# Mutating a minibinder against a bacterial PAP2 family protein

The starting design was a 67-residue, two-helix minibinder that lay along a largely hydrophobic, helical surface of its target, a bacterial PAP2 family protein. All structures and binding effects described here were computed, not measured.

Target sequence: MPILLPLLLSLVQTQRPGSIYQVTPKIDIPVTITAALAVTLPYVFADHLITPRCPCNPAEVNSFDRGAIGNQNDFARQLSDLTAGMVTILPLAFDAFAVRDQNVFREDAAIFAQTLLVNGALATAAKFIVQRPLPRTYAGDPNLINKPGGYRSFYSGHTSLTFAALSAAAMTMRLRHGEKYWPWLVALGVGSSVAFERVADGRHFPSDVIVGAVMGTASGIVVPMLHVRSRRSEASLKAP

Starting binder sequence: DFRSEALIVLLEMAKPQLKRAKRIIRKYFPEDSDDEIIRELRKILFEFNEEANEFFDELLEIVKKEN

Predicted starting complex, target first:
Amino acid sequence: MPILLPLLLSLVQTQRPGSIYQVTPKIDIPVTITAALAVTLPYVFADHLITPRCPCNPAEVNSFDRGAIGNQNDFARQLSDLTAGMVTILPLAFDAFAVRDQNVFREDAAIFAQTLLVNGALATAAKFIVQRPLPRTYAGDPNLINKPGGYRSFYSGHTSLTFAALSAAAMTMRLRHGEKYWPWLVALGVGSSVAFERVADGRHFPSDVIVGAVMGTASGIVVPMLHVRSRRSEASLKAP
Amino acid sequence: DFRSEALIVLLEMAKPQLKRAKRIIRKYFPEDSDDEIIRELRKILFEFNEEANEFFDELLEIVKKEN
């Protein structure tokens, strides 16, 4: 016993200092600003960029997606909106309480924000290029059929945001605390519930939410992975 | 302190989400429902929402005092 405690304490002292991401302002600031503009500017000019074209024939929709036409569930819509709001807040709030070093938290927050903005930029670009009518627009919803918002079905922003946020949080947990499967189960469960809710209210087709899940998860993994600190940087942080 | 400033912003952003949750509970779990399960769920969900509100308000006060 007398030797074991000093040995264990020495092992604790060699643990990582908590920093897991390398942020490079010369690259990351322009990327983040560009993504923020790509998310926001198309919506400012939506009336010039999107031309409403329905009434449309529902038979034009493939058999996998067609069942969503006519779906309406306001509870599902409101629940998906609440979930989307919370997944942008809670992962960062948890990280702020969990990480004592403000520079480490600043790194985590910067990568989380960049992940969400890059994900949003990809979804926005797809929406404004494809201009797919919503299931509700195919059903003739008078609030959508003549509005730009009725033609942004491909692909689901709520679904992609939820998967991106929770996958990025899972990646931060994985990189800092080691492999845990439960954060990925939360991402899958919460993300799938949002996907279902968007289809249930006729806001997106099943194919829109599947692509949203894939693109969201990919963004949530890739953006953090591109910023993982090198082993040489880790060695410097451990050196006296 | 950036961490503390970020916490203030994040906790202030959470308040509108808790108000949205309360509106959802009020609309879809009506007090006058014929279904006892719905009335019990309303009670449980409202209590959780109020506890969450109090928790975020207390955290916000603590973080603002330290800042």

The binder's first helix made most of the contacts. At one end, its Phe2 and Arg3 met target Gln102 and Phe105. In the middle, its Leu7, Leu10 and Met13 covered a nonpolar stretch from target Ile89 to Phe97. At the far end, its Lys27 and Tyr28 engaged target Asp74. From the second helix, binder Leu59 rested against target Phe97.

Each trial mutated the best binder so far, called the reference, and was compared with it.

## Trial 1: Asp1→Ser, Leu7→Ala, Leu11→Phe and Val63→Thr

With these four mutations in place, the binder was predicted to outbind the starting design, and it became the reference.

Binder Leu11 had made no lasting contact, whereas Phe11 reached target Ala93, Phe94 and Phe97, a patch suited to an aromatic ring. The smaller Ala7 kept target Ala96 but lost Phe97, which binder Thr63 now grazed. Ser1 gave up the aspartate's contact with target Gln102. The added nonpolar packing may have helped, but no mutation was tested alone.

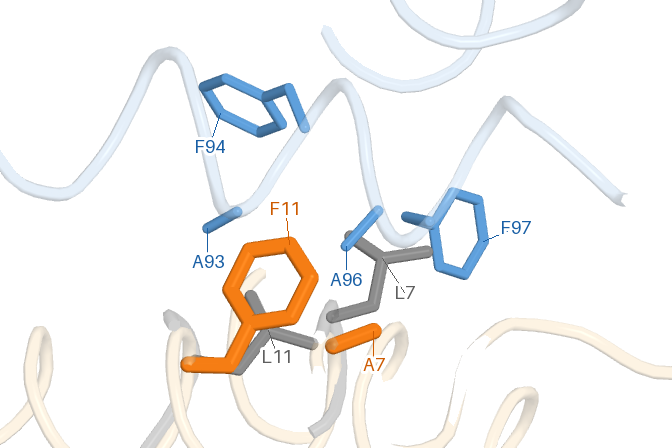
Leu7→Ala and Leu11→Phe near target Ala93, Phe94, Ala96 and Phe97, with the old binder laid onto the new pose, old side chains in gray, new ones in orange and target residues in blue. The close-ups each come from a single predicted structure, whose polar contacts are dashed; the description keeps to bonds found in a majority of the models.

## Trial 2: Gln17→Glu and Leu59→Phe

Modelling suggested that this pair rendered the binder less potent at binding than the reference, so it was dropped.

Glu17 still touched target Met86, and Phe59 reached target Val12 and Phe94 as well as Phe97. However, binder Phe11 lost target Phe97, and binder Arg20 lost its salt bridge to target Asp81. The two binder rings may have competed for space, or the glutamate may have diverted Arg20.

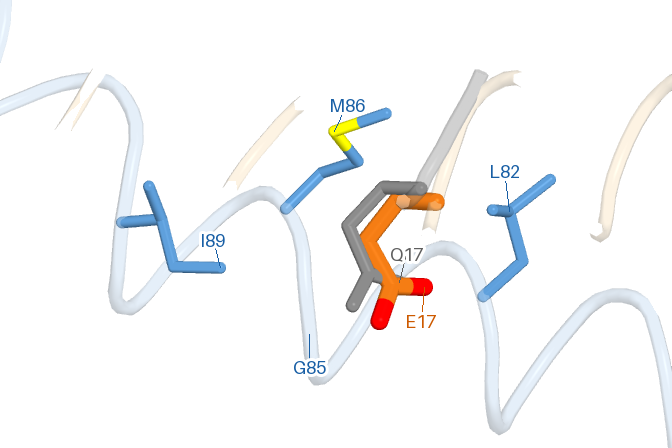
Gln17→Glu beside target Leu82, Gly85, Met86 and Ile89.

## Trial 3: Asp57→Ser

Tighter binding was computed for Asp57→Ser, which joined the reference.

Neither side chain held onto the target, so the effect was presumably indirect. Binder Arg3 and Arg20 gained hydrogen bonds to the backbones of target Val99 and Asp81, respectively, and binder Leu10 settled against target Ile89. Meanwhile, binder Ala7 lost target Ala96, and binder Phe11 lost target Ala93 and Phe94, suggesting that those contacts were dispensable.

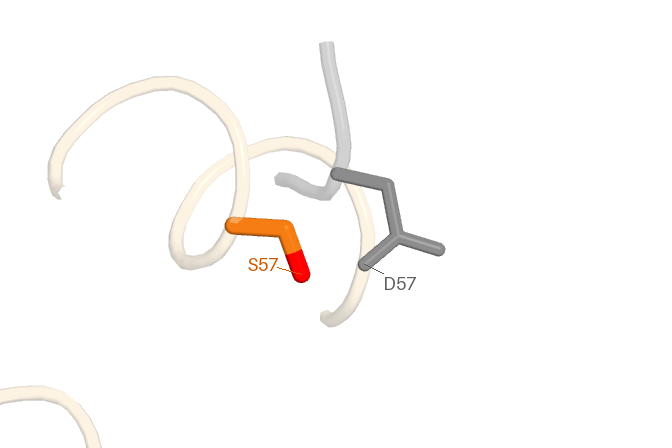
Asp57→Ser, with no target residue close enough to draw.

## Trial 4: Ser4→Lys and Lys19→Ala

Our model estimated that these mutations boosted binding, and both were carried forward.

Neither first-helix position made a persistent target contact before or after, so the contacts did not explain the gain. Lysine generally suits a helix better than serine, and alanine better than lysine, making a steadier helix one possibility.

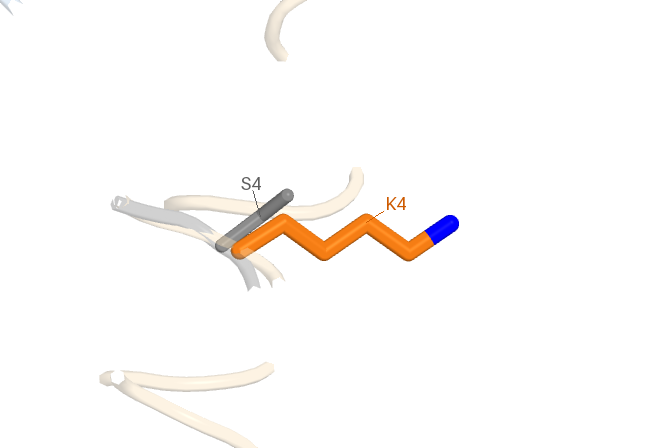
Ser4→Lys, with no target residue within drawing range.

## Trial 5: Ala21→Gly and Ile37→Gly

Where both glycines were introduced, predicted affinity fell steeply, and the reference stood.

Ala21 had rested on target Leu82, which Gly21 only brushed, while position 37 in the second helix never engaged the target. Contacts shifted elsewhere too, with binder Arg3 losing its backbone hydrogen bond to target Gln102. Glycine removes packing and makes helices more flexible, so the binder's fold may have loosened.

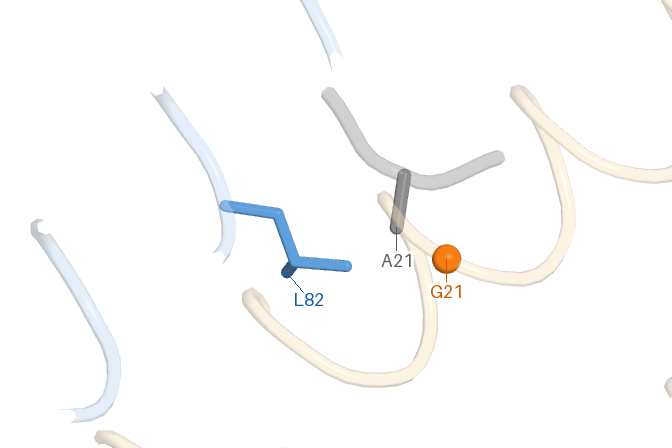
Ala21→Gly beside target Leu82.

## Trial 6: Phe2→Tyr and Tyr28→Ile

With this pair in place, the modelled binder fell far short of the reference and was discarded.

It could not be placed reliably, leaving only the old contacts to reason from. Phe2 had nestled against target Phe105, Arg106 and Ala109, where an added hydroxyl might fit poorly. Tyr28 had hydrogen-bonded to target Asp74 and the backbone of Phe75, which an isoleucine side chain cannot do. Either change could have been responsible.

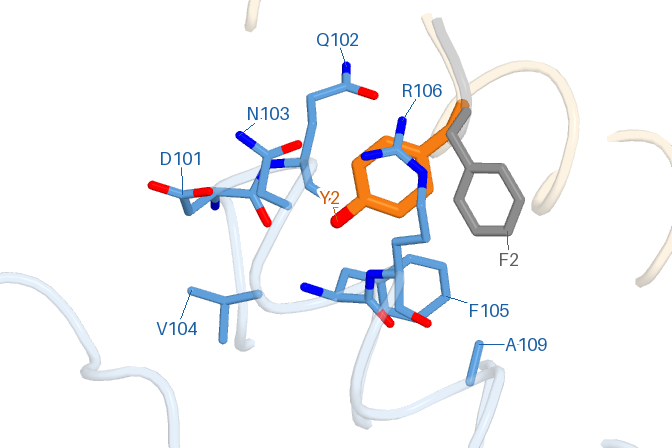
Phe2→Tyr near target Gln102, Phe105, Arg106 and Ala109, with the variant laid onto the earlier design's pose.

## Trial 7: Ala6→Gly, Leu10→Val, Met13→Phe and Ile24→Leu

These mutations were predicted to render the binder far less potent at binding, and none was kept.

No dependable pose emerged. All four positions had faced the target: Ala6 met target Phe105, Leu10 and Met13 shared target Ile89, and Ile24 lay against target Phe75, Gln78 and Leu82. The replacements were still nonpolar, which suggested that side-chain shape or helix stability mattered too.

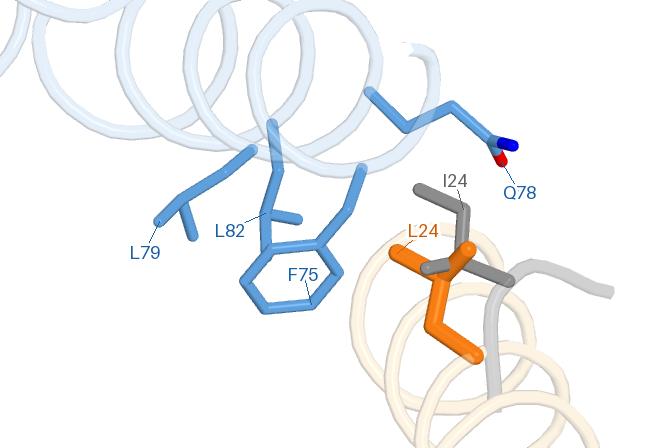
Ile24→Leu among target Phe75, Gln78, Leu79 and Leu82.

## Trial 8: Leu10→Ile, Tyr28→Arg, Leu59→Val and Glu66→Met

Much weaker binding was computed for this set, so the reference stayed.

The variant's position was uncertain. Leu10 had covered target Ile89, Leu92 and Ala93, and binder Leu59 had covered target Ala93, Ala96 and Phe97. Isoleucine and valine branch close to the backbone and may have packed less well. The set also removed the binder's Tyr28 ring, while its Glu66 had only skimmed the target.

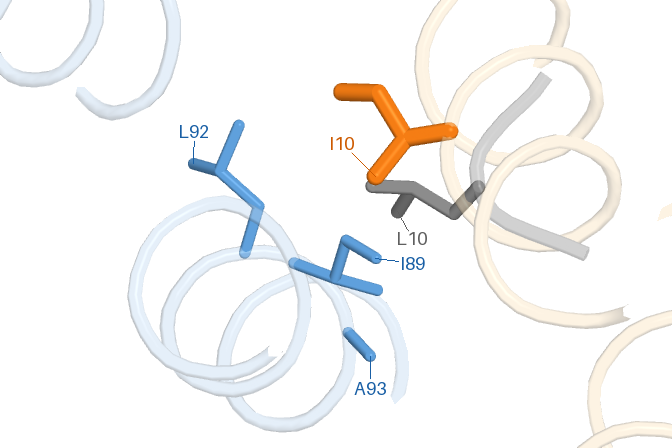
Leu10→Ile near target Ile89, Leu92 and Ala93, with the variant superposed on the earlier design's pose.

## Trial 9: Phe48→Ile

Our model estimated that Phe48→Ile left binding about the same, and it was not adopted.

This second-helix position had no stable target contact with either residue. Exchanging one hydrophobic side chain for another seemed tolerable outside the interface.

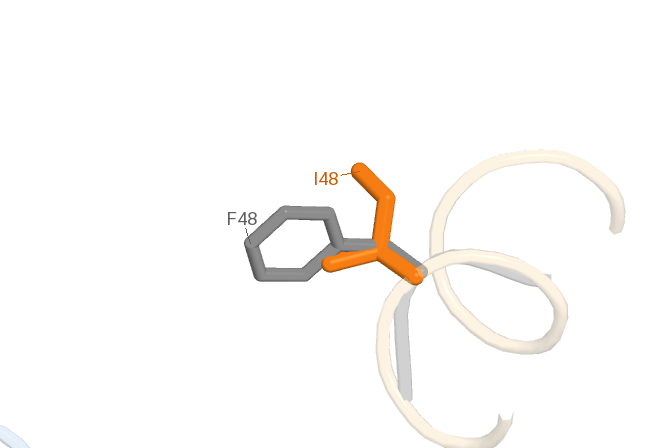
Phe48→Ile, with no target residue near enough to show.

## Trial 10: Ala14→Ile, Lys27→His, Tyr28→Gly and Phe56→His

Where these mutations were made, computed affinity dropped sharply, and the variant was set aside.

It had no trustworthy pose. Phe56 had covered target Met86, Ile89, Leu90 and Ala93, a greasy patch ill suited to polar histidine. Ile14 may have crowded target Ile89, where alanine had fitted. The binder also lost both side chains that had bonded to target Asp74, so several causes were plausible.

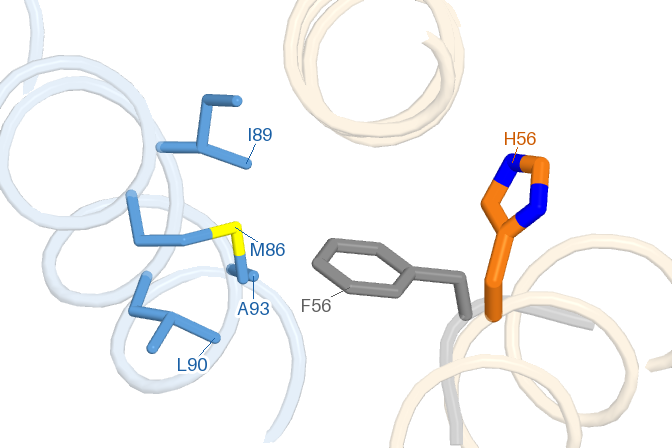
Phe56→His near target Met86, Ile89, Leu90 and Ala93, with the variant laid onto the earlier design's pose.

## Trial 11: Lys27→Arg

With Lys27→Arg in place, the binder was predicted to roughly match the reference, which was retained.

Lysine had formed a salt bridge with target Asp74, whereas arginine kept the charge but made only glancing contact. That particular bridge therefore seemed to contribute little.

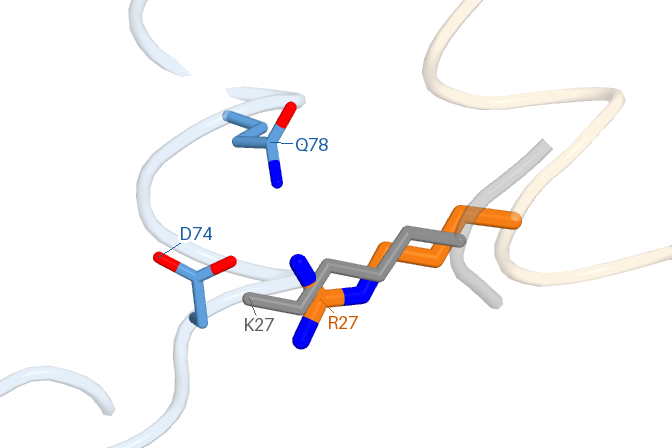
Lys27→Arg beside target Asp74 and Gln78.

## Trial 12: Ala21→Gly

In the model, Ala21→Gly alone left the binder about equally potent at binding, and the reference kept alanine.

Contact with target Leu82 thinned, as in trial 5, but without evident cost. The earlier large loss thus probably came from Ile37→Gly, alone or combined with Gly21, even though binder Ile37 lay outside the interface.

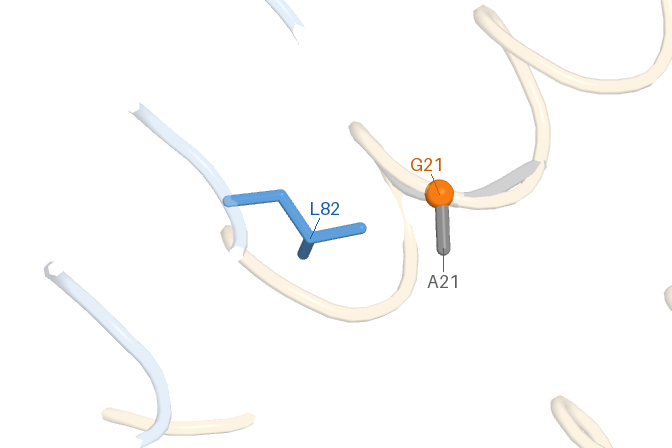
Ala21→Gly next to target Leu82.

## Trial 13: Phe2→His

The computation for Phe2→His gave far weaker binding, and phenylalanine stayed.

His2 still touched target Arg106 but lost target Phe105 and Ala109. The backbone hydrogen bonds from binder positions 2 and 3 to target Gln102 also disappeared. This single mutation suggested that the nonpolar ring both filled its site and held the neighbouring backbone in place.

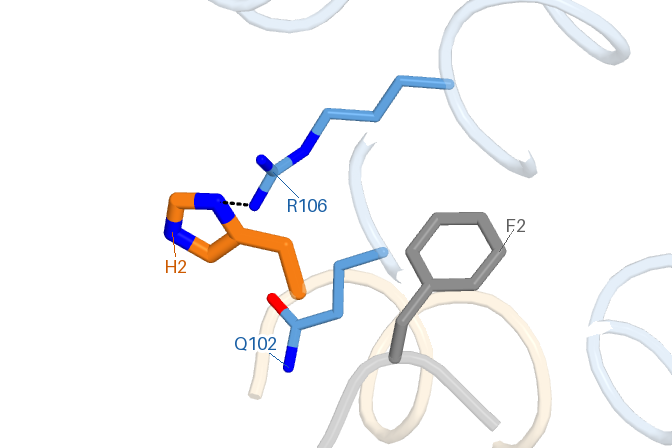
Phe2→His near target Gln102 and Arg106, with the old binder laid onto the new pose.

## Trial 14: Ser1→Asp, Phe2→Arg, Arg3→Met and Leu59→Phe

Our model estimated that this set greatly diminished binding, so it was rejected.

No reliable placement was found. In the reference, Ser1 had come to hydrogen-bond with target Gln102, and binder Arg3 bonded to the backbones of target Ala96 and Val99, a role methionine's side chain cannot fill. Given trial 13, losing binder Phe2 might have been enough on its own.

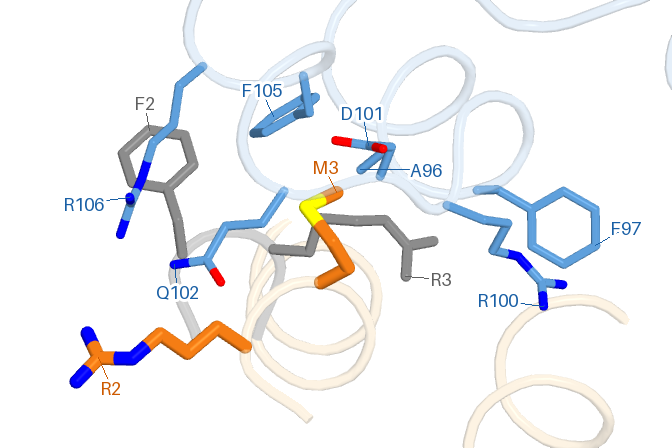
Arg3→Met and Phe2→Arg near target Ala96, Arg100, Gln102, Phe105 and Arg106.

## Trial 15: Tyr28→His and Arg42→Asn

Where this pair was introduced, predicted affinity plunged, and the reference was unchanged.

The new pose was unresolved. Histidine is shorter than tyrosine and may have failed to reach target Asp74 and the Phe75 backbone. Binder Arg42 had no regular target contact, but asparagine could have weakened the second helix.

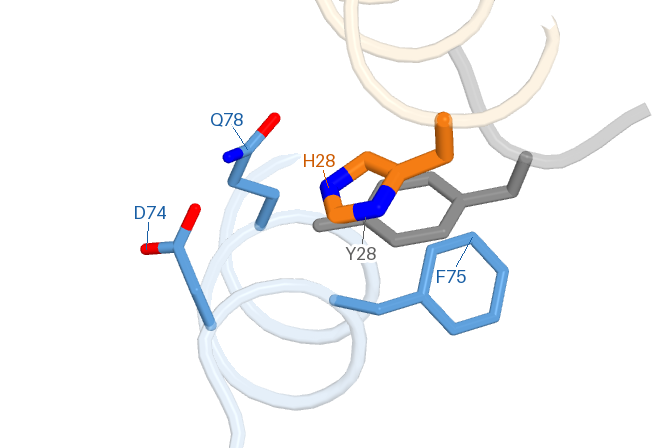
Tyr28→His beside target Asp74, Phe75 and Gln78.

## Trial 16: Ala21→Gly and Glu50→Arg

With both mutations in place, modelled binding appeared to match that of the reference, and neither was carried forward.

Gly21 again only grazed target Leu82. Binder position 50 made no sustained contact with either charge, consistent with a tolerant site.

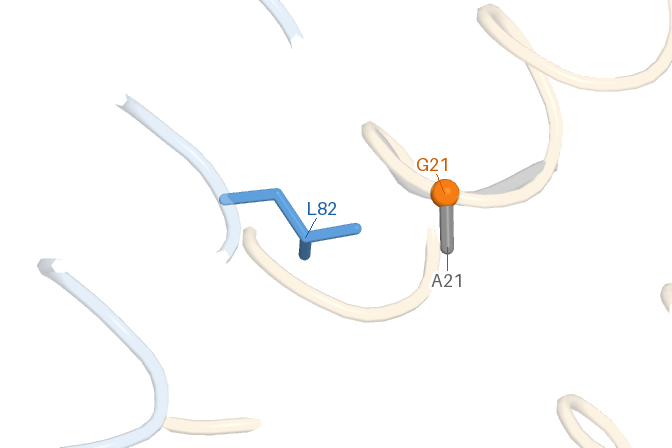
Ala21→Gly shown with target Leu82.

## Trial 17: Ser1→His, Leu10→Phe, Phe55→Leu and Ile62→Lys

These mutations were predicted to make the binder much less potent at binding, and they were dropped.

The model could not settle on a pose. Phe10 may have been too bulky for leucine's place against target Ile89, Leu92 and Ala93. Binder Phe55 had lain on target Ala93 and Phe94, and binder Ile62 on target Phe97, so a smaller side chain or a new charge could also have hurt.

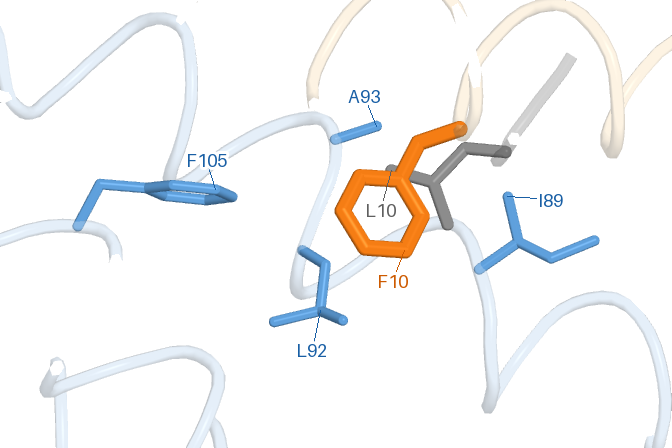
Leu10→Phe among target Ile89, Leu92, Ala93 and Phe105.

## Trial 18: Gln17→Glu, Tyr28→His, Asp35→Ser and Leu59→Met

Weaker binding was computed for this combination, and the reference held.

His28 still leaned on target Phe75 but lacked tyrosine's hydrogen bonds. Glu17 lost target Gly85, Met59 lost target Ala93 and Ala96, and binder position 35 stayed outside the interface. New packing by binder Arg3 and Phe11 apparently did not compensate. The loss was milder than in trial 15, cautioning against blaming that result wholly on Tyr28→His.

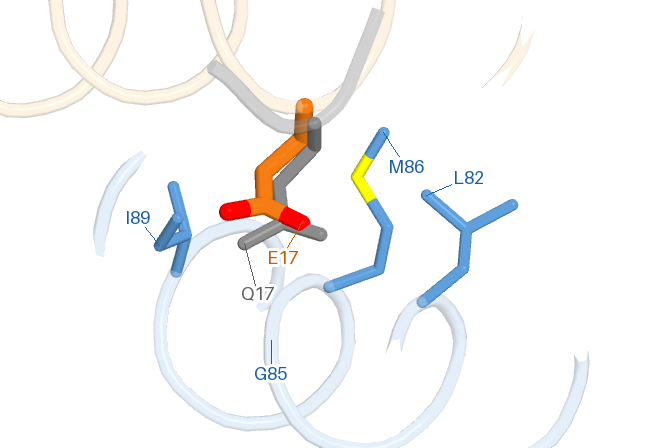
Gln17→Glu near target Leu82, Gly85, Met86 and Ile89, with the old binder superposed on the new pose.

## The final design

The best design was the reference established in trial 4, predicted to bind far better than the start and modelled with a confident interface. It carried Asp1→Ser, Ser4→Lys, Leu7→Ala, Leu11→Phe, Lys19→Ala, Asp57→Ser and Val63→Thr. Of these residues, only Ser1 ended with a steady target contact, so much of the gain may have been indirect.

Final binder sequence: SFRKEAAIVLFEMAKPQLARAKRIIRKYFPEDSDDEIIRELRKILFEFNEEANEFFSELLEITKKEN

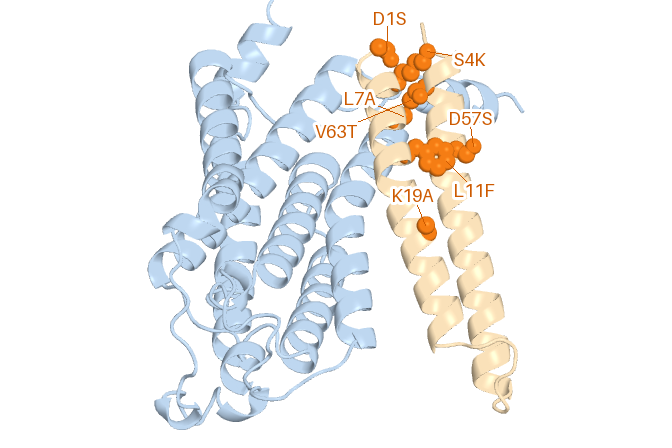
The whole final complex, with the target in pale blue, the binder in pale orange and side chains that differ from the start as orange spheres.

## What this target wants from a binder

The predictions favored a long hydrophobic face secured by hydrogen bonds at both ends. The clearest preference was for phenylalanine at binder position 2, against target Phe105, Arg106 and Ala109, with binder Arg3 bonding to the target backbone nearby. At the other end, binder Tyr28 supplied a ring and a hydroxyl for target Phe75 and Asp74. Every variant replacing it fared worse, though it was never mutated alone.

Between those ends, the favored design covered the target's nonpolar surface with Leu10, Met13 and Ile24, small alanines at 6 and 14, and second-helix Phe55, Phe56, Leu59 and Ile62. It also kept a neutral Gln17. Support for these choices came from contacts and grouped mutations. Binder Gly21, Arg27, Ile48 and Arg50 were tolerated without benefit.

The predictions argued against polar replacements for binder Phe2 and, less directly, against losing Tyr28's hydrogen bonds, reshaping Leu10 or Leu59, adding polarity to the hydrophobic face, or placing glycine at position 37.